A protein surface that mixes charged side chains with a small greasy patch poses an awkward problem. A binder has to cover the hydrocarbon while finding partners for the arginines and glutamates around it, all of which are already comfortable in water. The site here, on a reductase from Actinomycetota, is such a surface, made mostly of helices and loops. Every structure and every effect on binding described here is a computational prediction, not a measurement.

The target sequence is: MSTSGSLPLQPYEFVDAMAQLPAAISLVTLRDELDDVVTTASSLVSVSLQPALISICTDQASYFNEALAQSPEWAVTVLSATQRHLAGRCSAPGRPSARLLLAEEPHHRGAHSAALIVEQGVVALECRTIQRIQAGDHYVVIAEVITVDYINPAQEPLIRLRRTYRGAIKA

The starting design, a 66-residue minibinder, is: MRLRLEEVYISSYDDDDGNKYYVIYLELSDGTITLIYIIEKDGKVYLARIPEDVDDDDFEVLAILN

The binder presents a sheet to the target. Its Tyr9, Tyr25 and Ile33 gather around target Leu100, while its Tyr13, Val23, Leu35 and Tyr37 surround target Arg89. Binder Glu27, Arg49 and Asp57 form salt bridges with target Arg99, Glu104 and Arg84, respectively. Substitutions are always in the binder, and each round is compared with the working design, the best one so far.

Round 1 combines S11G, D15S and Y21F, and the variant ranks far worse. Ser11 and Asp15, in the first strand, only graze the target, while Tyr21, in the second, rests against target His85. Afterwards, the binder cannot be placed reliably. Glycine may loosen the strand, but its effect cannot be separated from the others.

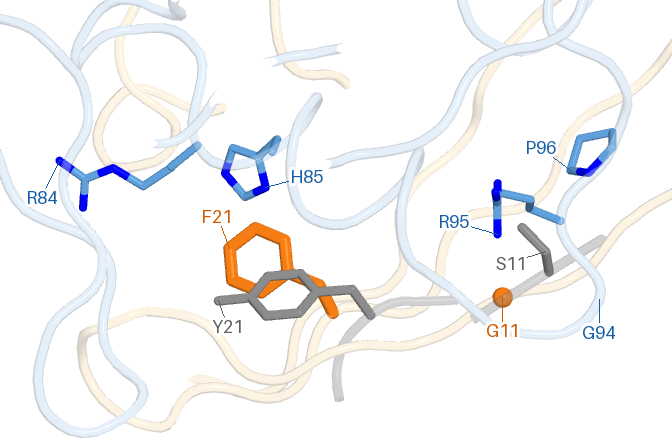
S11G and Y21F near target Arg84, His85, Gly94, Arg95 and Pro96, with old side chains gray, new ones orange and target residues blue. Throughout, dashed lines are the polar contacts of just the one model drawn; the discussion ignores those that don't recur across predictions.

Round 2 makes E52S, which is predicted to improve binding. Glu52, in a binder loop, lies against target Pro106 and brings its negative charge close to target Glu105. The small, neutral serine only brushes this region, so the gain probably comes from relieving repulsion. Giving up a contact can pay when it holds like charges together. This becomes the working design.

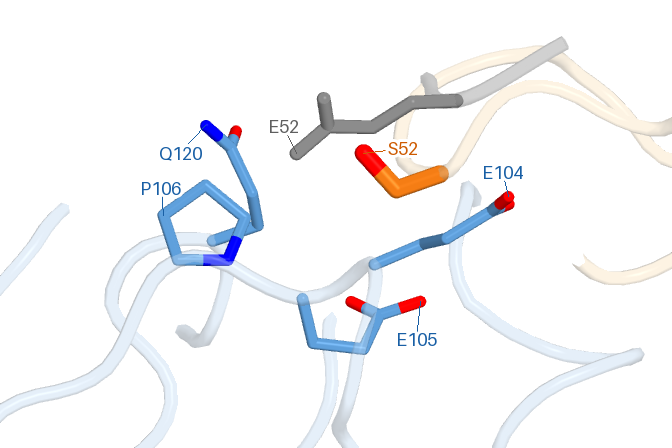
E52S beside target Glu104, Glu105, Pro106 and Gln120.

In round 3, D16R, Y25N and L35Q together score far below the working design. Asp16 had rested against target Arg163, Tyr25 had covered target Pro96, Leu100 and Leu101, and Leu35 had lain along target Arg89 and Glu104. The binder now sits differently, with Arg16 and Asn25 making no lasting contact and Gln35 skimming target Gly88 and Tyr165. Making two central positions polar is a plausible cause, though not an isolated one.

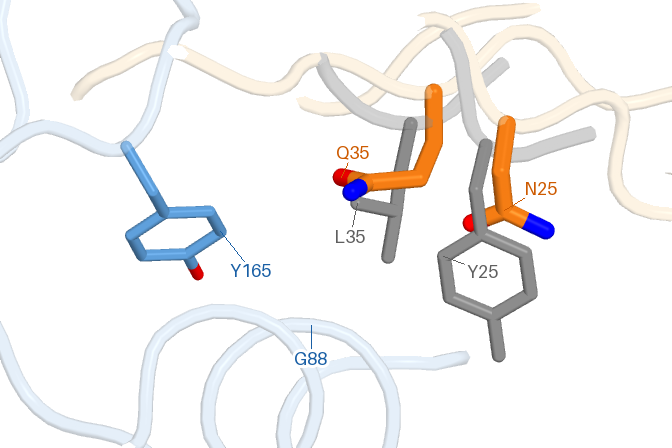
L35Q and Y25N with target Gly88 and Tyr165, the old binder laid onto the new pose.

Round 4 tries D16N, and the ranking is essentially unchanged. Asparagine leans on target Arg163 just as aspartate does. The starting model had a salt bridge from this loop position to target Arg160, but the working design lacks it, which may explain why the charge is dispensable. Asp16 stays.

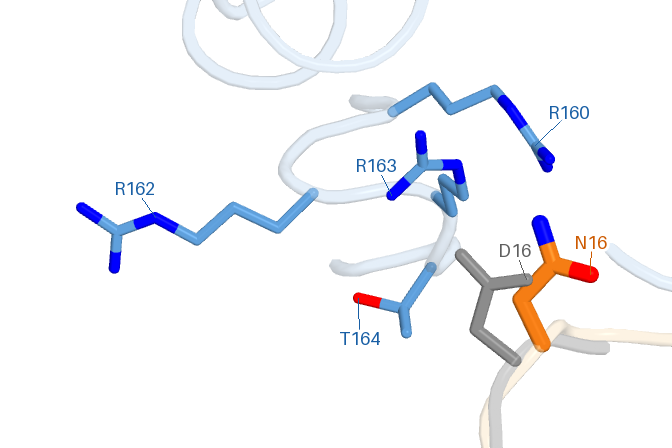
D16N near target Arg160, Arg162, Arg163 and Thr164.

Y25W, T34G and S52Y make up round 5 and are predicted to impair binding severely. No dependable arrangement of the complex emerges. Tryptophan may crowd the patch around target Leu100, glycine may weaken the third strand near target Glu104, and tyrosine adds bulk to the loop. Any of these could be responsible.

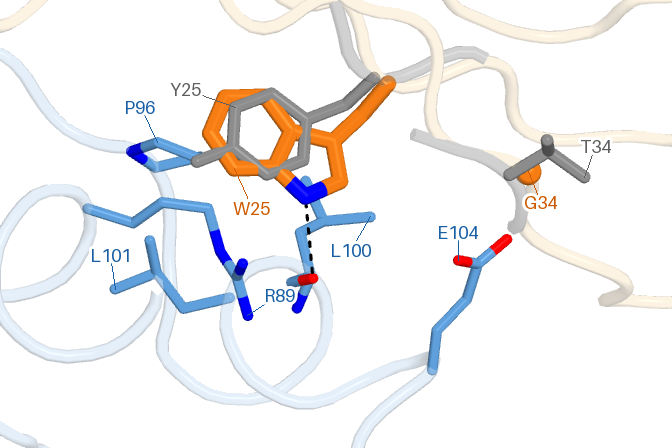
Y25W and T34G with target Arg89, Pro96, Leu100, Leu101 and Glu104.

Round 6 brings R49V, which ranks far worse. Arg49 reaches from the fourth strand to form a salt bridge with target Glu104. Valine has neither the length nor the charge to do this, and the binder's placement becomes uncertain. Because the substitution comes alone, it marks Arg49 as important, most likely for that ion pair.

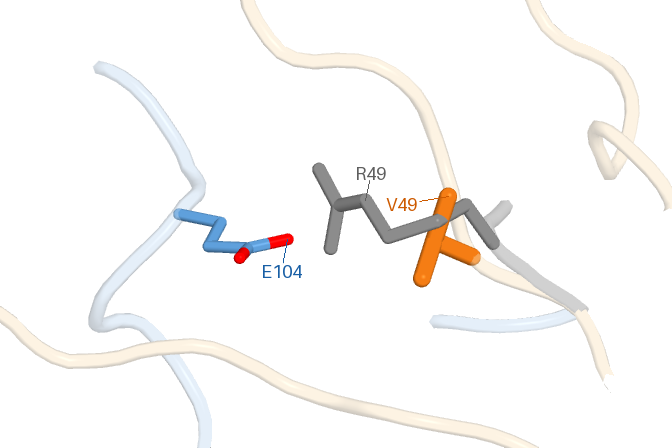
R49V and target Glu104, with the variant laid onto the earlier design's pose.

With S52N, round 7 scores about level with the working design. Asparagine adds a hydrogen bond to the backbone of target Glu104, where serine makes only glancing contact. An exposed hydrogen bond replaces bonds to water, so its net value can be small. The tie also fits the idea that shedding the negative charge was what mattered here. Ser52 remains.

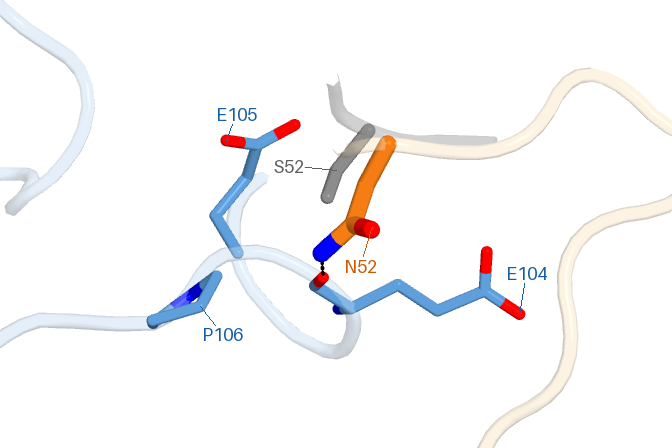
S52N beside target Glu104, Glu105 and Pro106.

Round 8 joins E27M, T34V and I50W in a variant predicted to bind much worse. Met27 trades the salt bridge with target Arg99 for contact with target Leu100. Trp50 lies against target Arg89, whereas Ile50 met target His85, and Val34 stays as marginal as threonine was. The added hydrophobic bulk apparently fails to repay what is lost, though the blame cannot be divided.

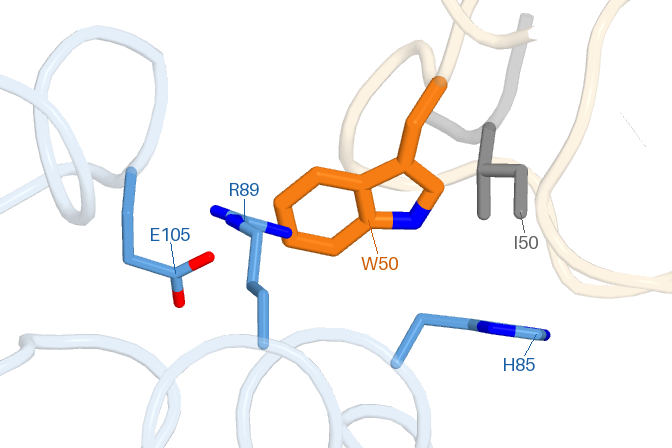
I50W among target His85, Arg89 and Glu105.

D53L, in round 9, leaves predicted binding about where it was. The loop residue Asp53 hardly reaches target Gln120, while leucine settles against it. A greasy side chain probably gains little from such a polar neighbor, and the substitution is not kept.

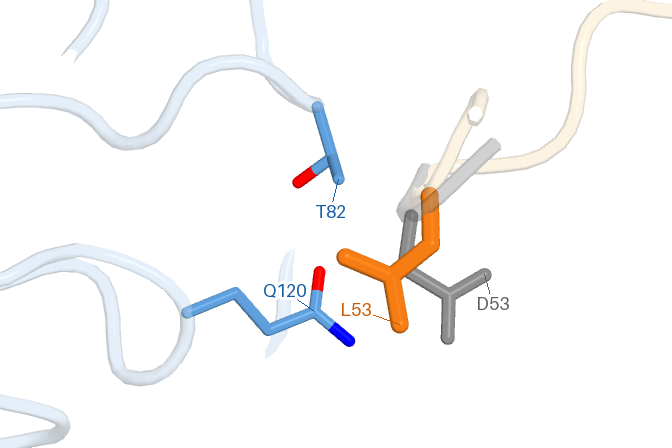
D53L near target Thr82 and Gln120.

Round 10 introduces D16E, L35F and S52K, and the result ranks far below the working design. Glu16 touches target Thr164 as well as Arg163, and Lys52 lies against target Glu104. Phe35 keeps leucine's neighbors but loses the backbone hydrogen bond to Glu104. Binder Thr34 gains a hydrogen bond to that glutamate, while the Arg49 salt bridge disappears. Disturbed pairing around Glu104 is a reasonable suspect, without pointing to any one substitution.

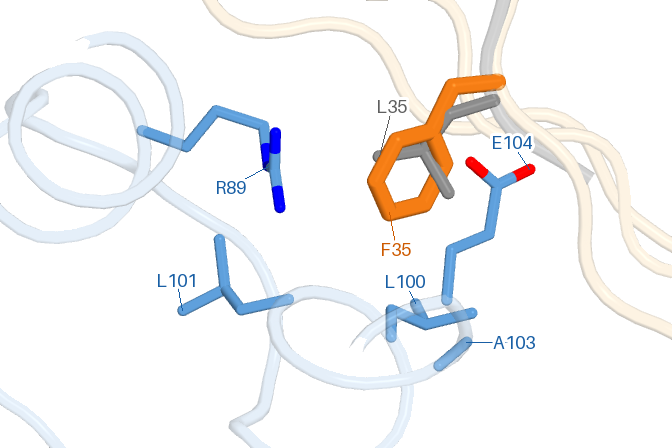
L35F with target Arg89, Leu100, Leu101, Ala103 and Glu104.

The round 11 set, R49Y, D53Y and V54G, is predicted to impair binding. Tyr49 only grazes target Glu104, so the salt bridge is gone. Tyr53 rests on target Gln120, and Gly54, like valine, scarcely meets target Thr82. The lost ion pair again seems the likeliest cause, but the contacts do not explain why the damage is milder than with R49V.

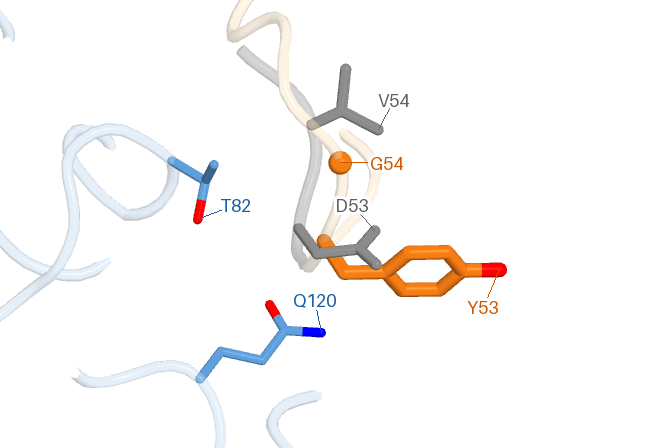
D53Y and V54G near target Thr82 and Gln120.

Round 12 tests D17H and ranks neither better nor worse. Asp17, in a loop, has no persistent partner, whereas histidine reaches target Thr164. This peripheral contact seems to add little, so the working design keeps Asp17.

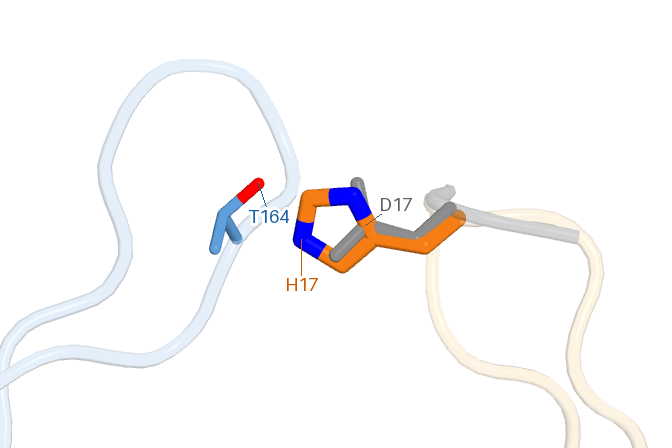
D17H next to target Thr164.

In round 13, Y25E scores far below the working design. The second strand loses the ring that covers target Pro96, Leu100 and Leu101, and no trustworthy binding position is found. A carboxylate in its place would have to give up water without a compensating charge in that patch, a likely reason for so large a penalty.

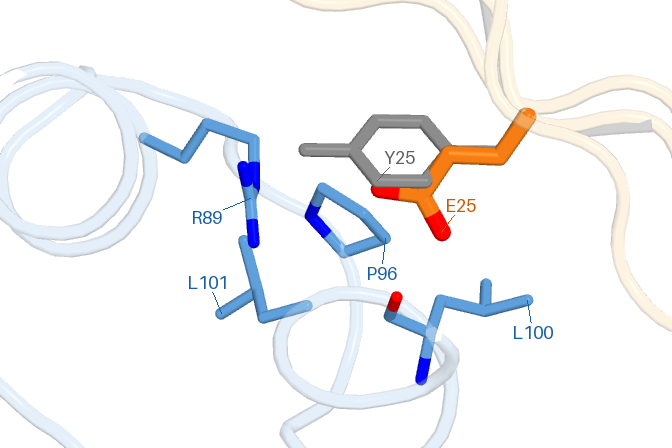
Y25E with target Arg89, Pro96, Leu100 and Leu101, the variant laid onto the earlier design's pose.

Round 14 makes Y25L, which is predicted to bind worse. Leucine still touches target Pro96, Leu100 and Leu101, and the penalty is smaller than for glutamate. Together, these single substitutions suggest that hydrophobic character preserves the contact, while tyrosine's broad ring fills the space better. Having the same neighbors does not guarantee the same fit.

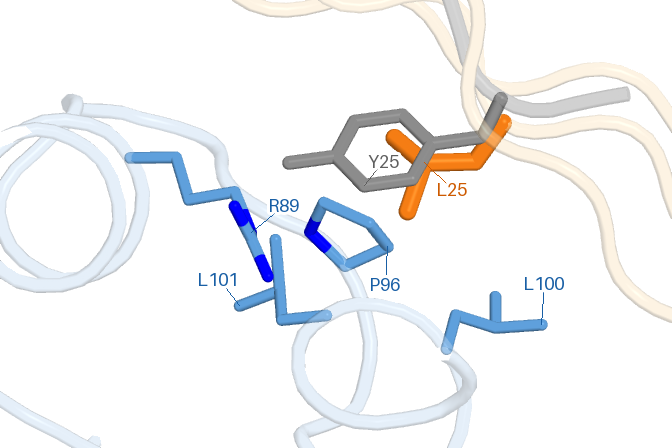
Y25L with target Arg89, Pro96, Leu100 and Leu101.

Y13L follows in round 15 and ranks worse. Tyr13, in the first strand, lies over target Gly88 and Arg89 and hydrogen-bonds to target His85. Leucine keeps the first two and adds target Ala92, but cannot make the hydrogen bond. Binder Asp16 also shifts from target Arg163 to the backbone of target Tyr165. Tyrosine's combination of ring and hydroxyl appears to suit this partly polar spot.

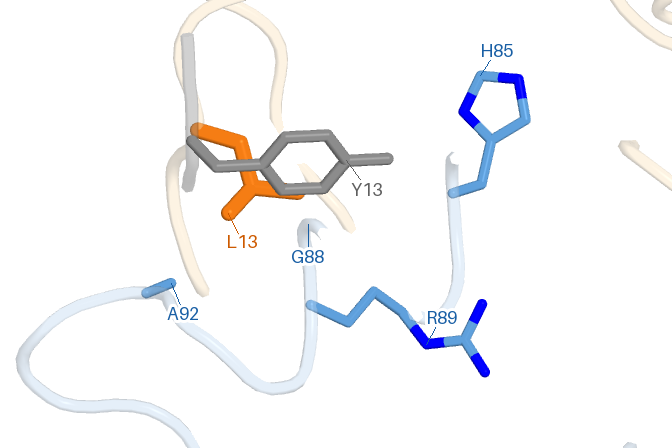
Y13L among target His85, Gly88, Arg89 and Ala92.

Round 16 combines Y22S, D53G and D56P, and the variant scores above the working design. Position 22 stays clear of the target. Gly53 forms a backbone hydrogen bond to target Gln120, which aspartate had hardly reached. Pro56 gives up aspartate's salt bridge with target Arg84 but still lies against it, adding contact with target Thr82 and a backbone hydrogen bond to target His85. Binder Ser52 gains a hydrogen bond to target Glu105. Flexible glycine and rigid proline may together seat the loop more closely, though no single substitution can take the credit. All three enter the working design.

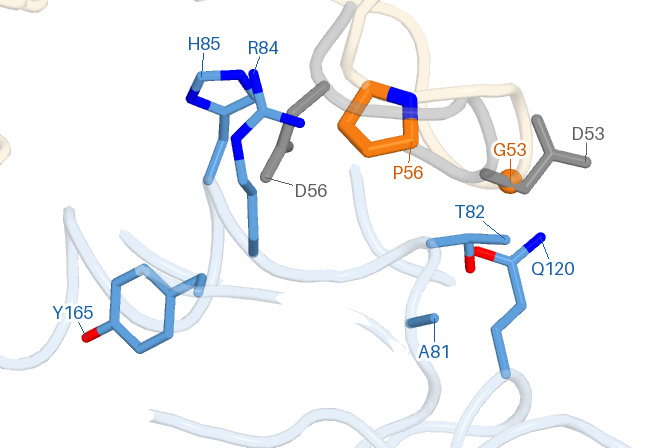
D56P and D53G with target Ala81, Thr82, Arg84, His85, Gln120 and Tyr165.

For L28F, in round 17, the prediction is about the same as before. Neither leucine nor phenylalanine at this second-strand position engages the target, so the ring has no evident way to help. Leu28 is retained.

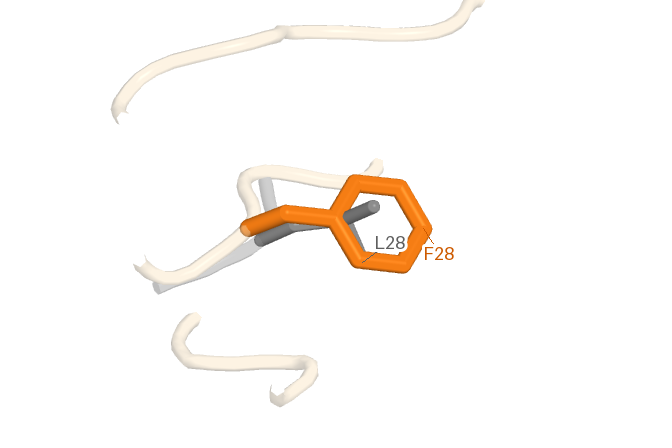
L28F, with no target residue close enough to be drawn.

Round 18 reverses a charge with E7R and ranks about equal to the working design. Neither side chain, in the first strand, holds a contact with the target. Binder Asp16 picks up target Thr164, with no apparent benefit, and the substitution is left behind.

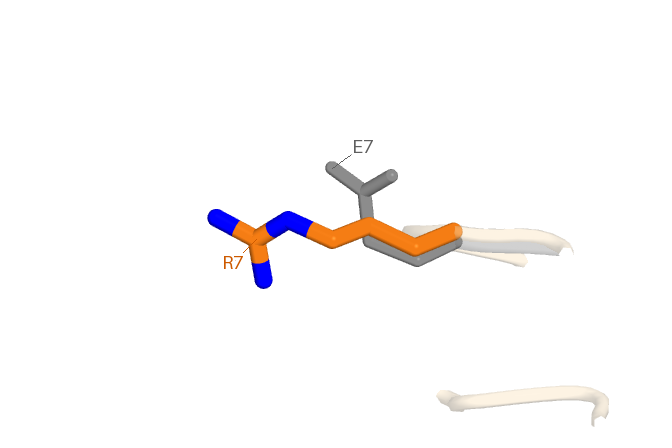
E7R, with no target residue near enough to be shown.

The best design overall comes from round 16 and carries Y22S, E52S, D53G and D56P. It ranks better than the start, and its interface is predicted with confidence.

Its sequence is: MRLRLEEVYISSYDDDDGNKYSVIYLELSDGTITLIYIIEKDGKVYLARIPSGVDPDDFEVLAILN

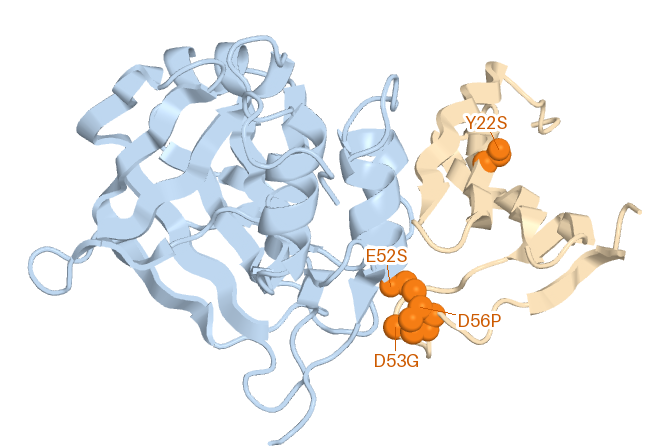
The whole final complex, with the target pale blue, the binder pale orange and side chains that differ from the start as orange spheres.

On this target, the predictions favor a sheet whose tyrosines match particular patches. Binder Tyr25 should cover target Pro96, Leu100 and Leu101, where leucine does less well and glutamate far less. Binder Tyr13 supplies both a ring over target Gly88 and Arg89 and a hydrogen bond to target His85. Binder Arg49 provides the long, positive partner that target Glu104 appears to need. The binder's Tyr9, Tyr21, Val23, Ile33, Leu35 and Ile50 add nonpolar contact, and its Glu27, Tyr37 and Asp57 pair with target arginines, though none of these is tested alone.

In the loop facing target Glu105, Gln120 and His85, the predictions favor a small, neutral, polar residue at binder position 52, with Gly53 and Pro56 supported as part of a combination. They argue against a negative charge beside target Glu105, a charge on the hydrophobic patch and any loss of the Arg49 salt bridge. Extra contacts at the rim, taken one at a time, bring little predicted gain.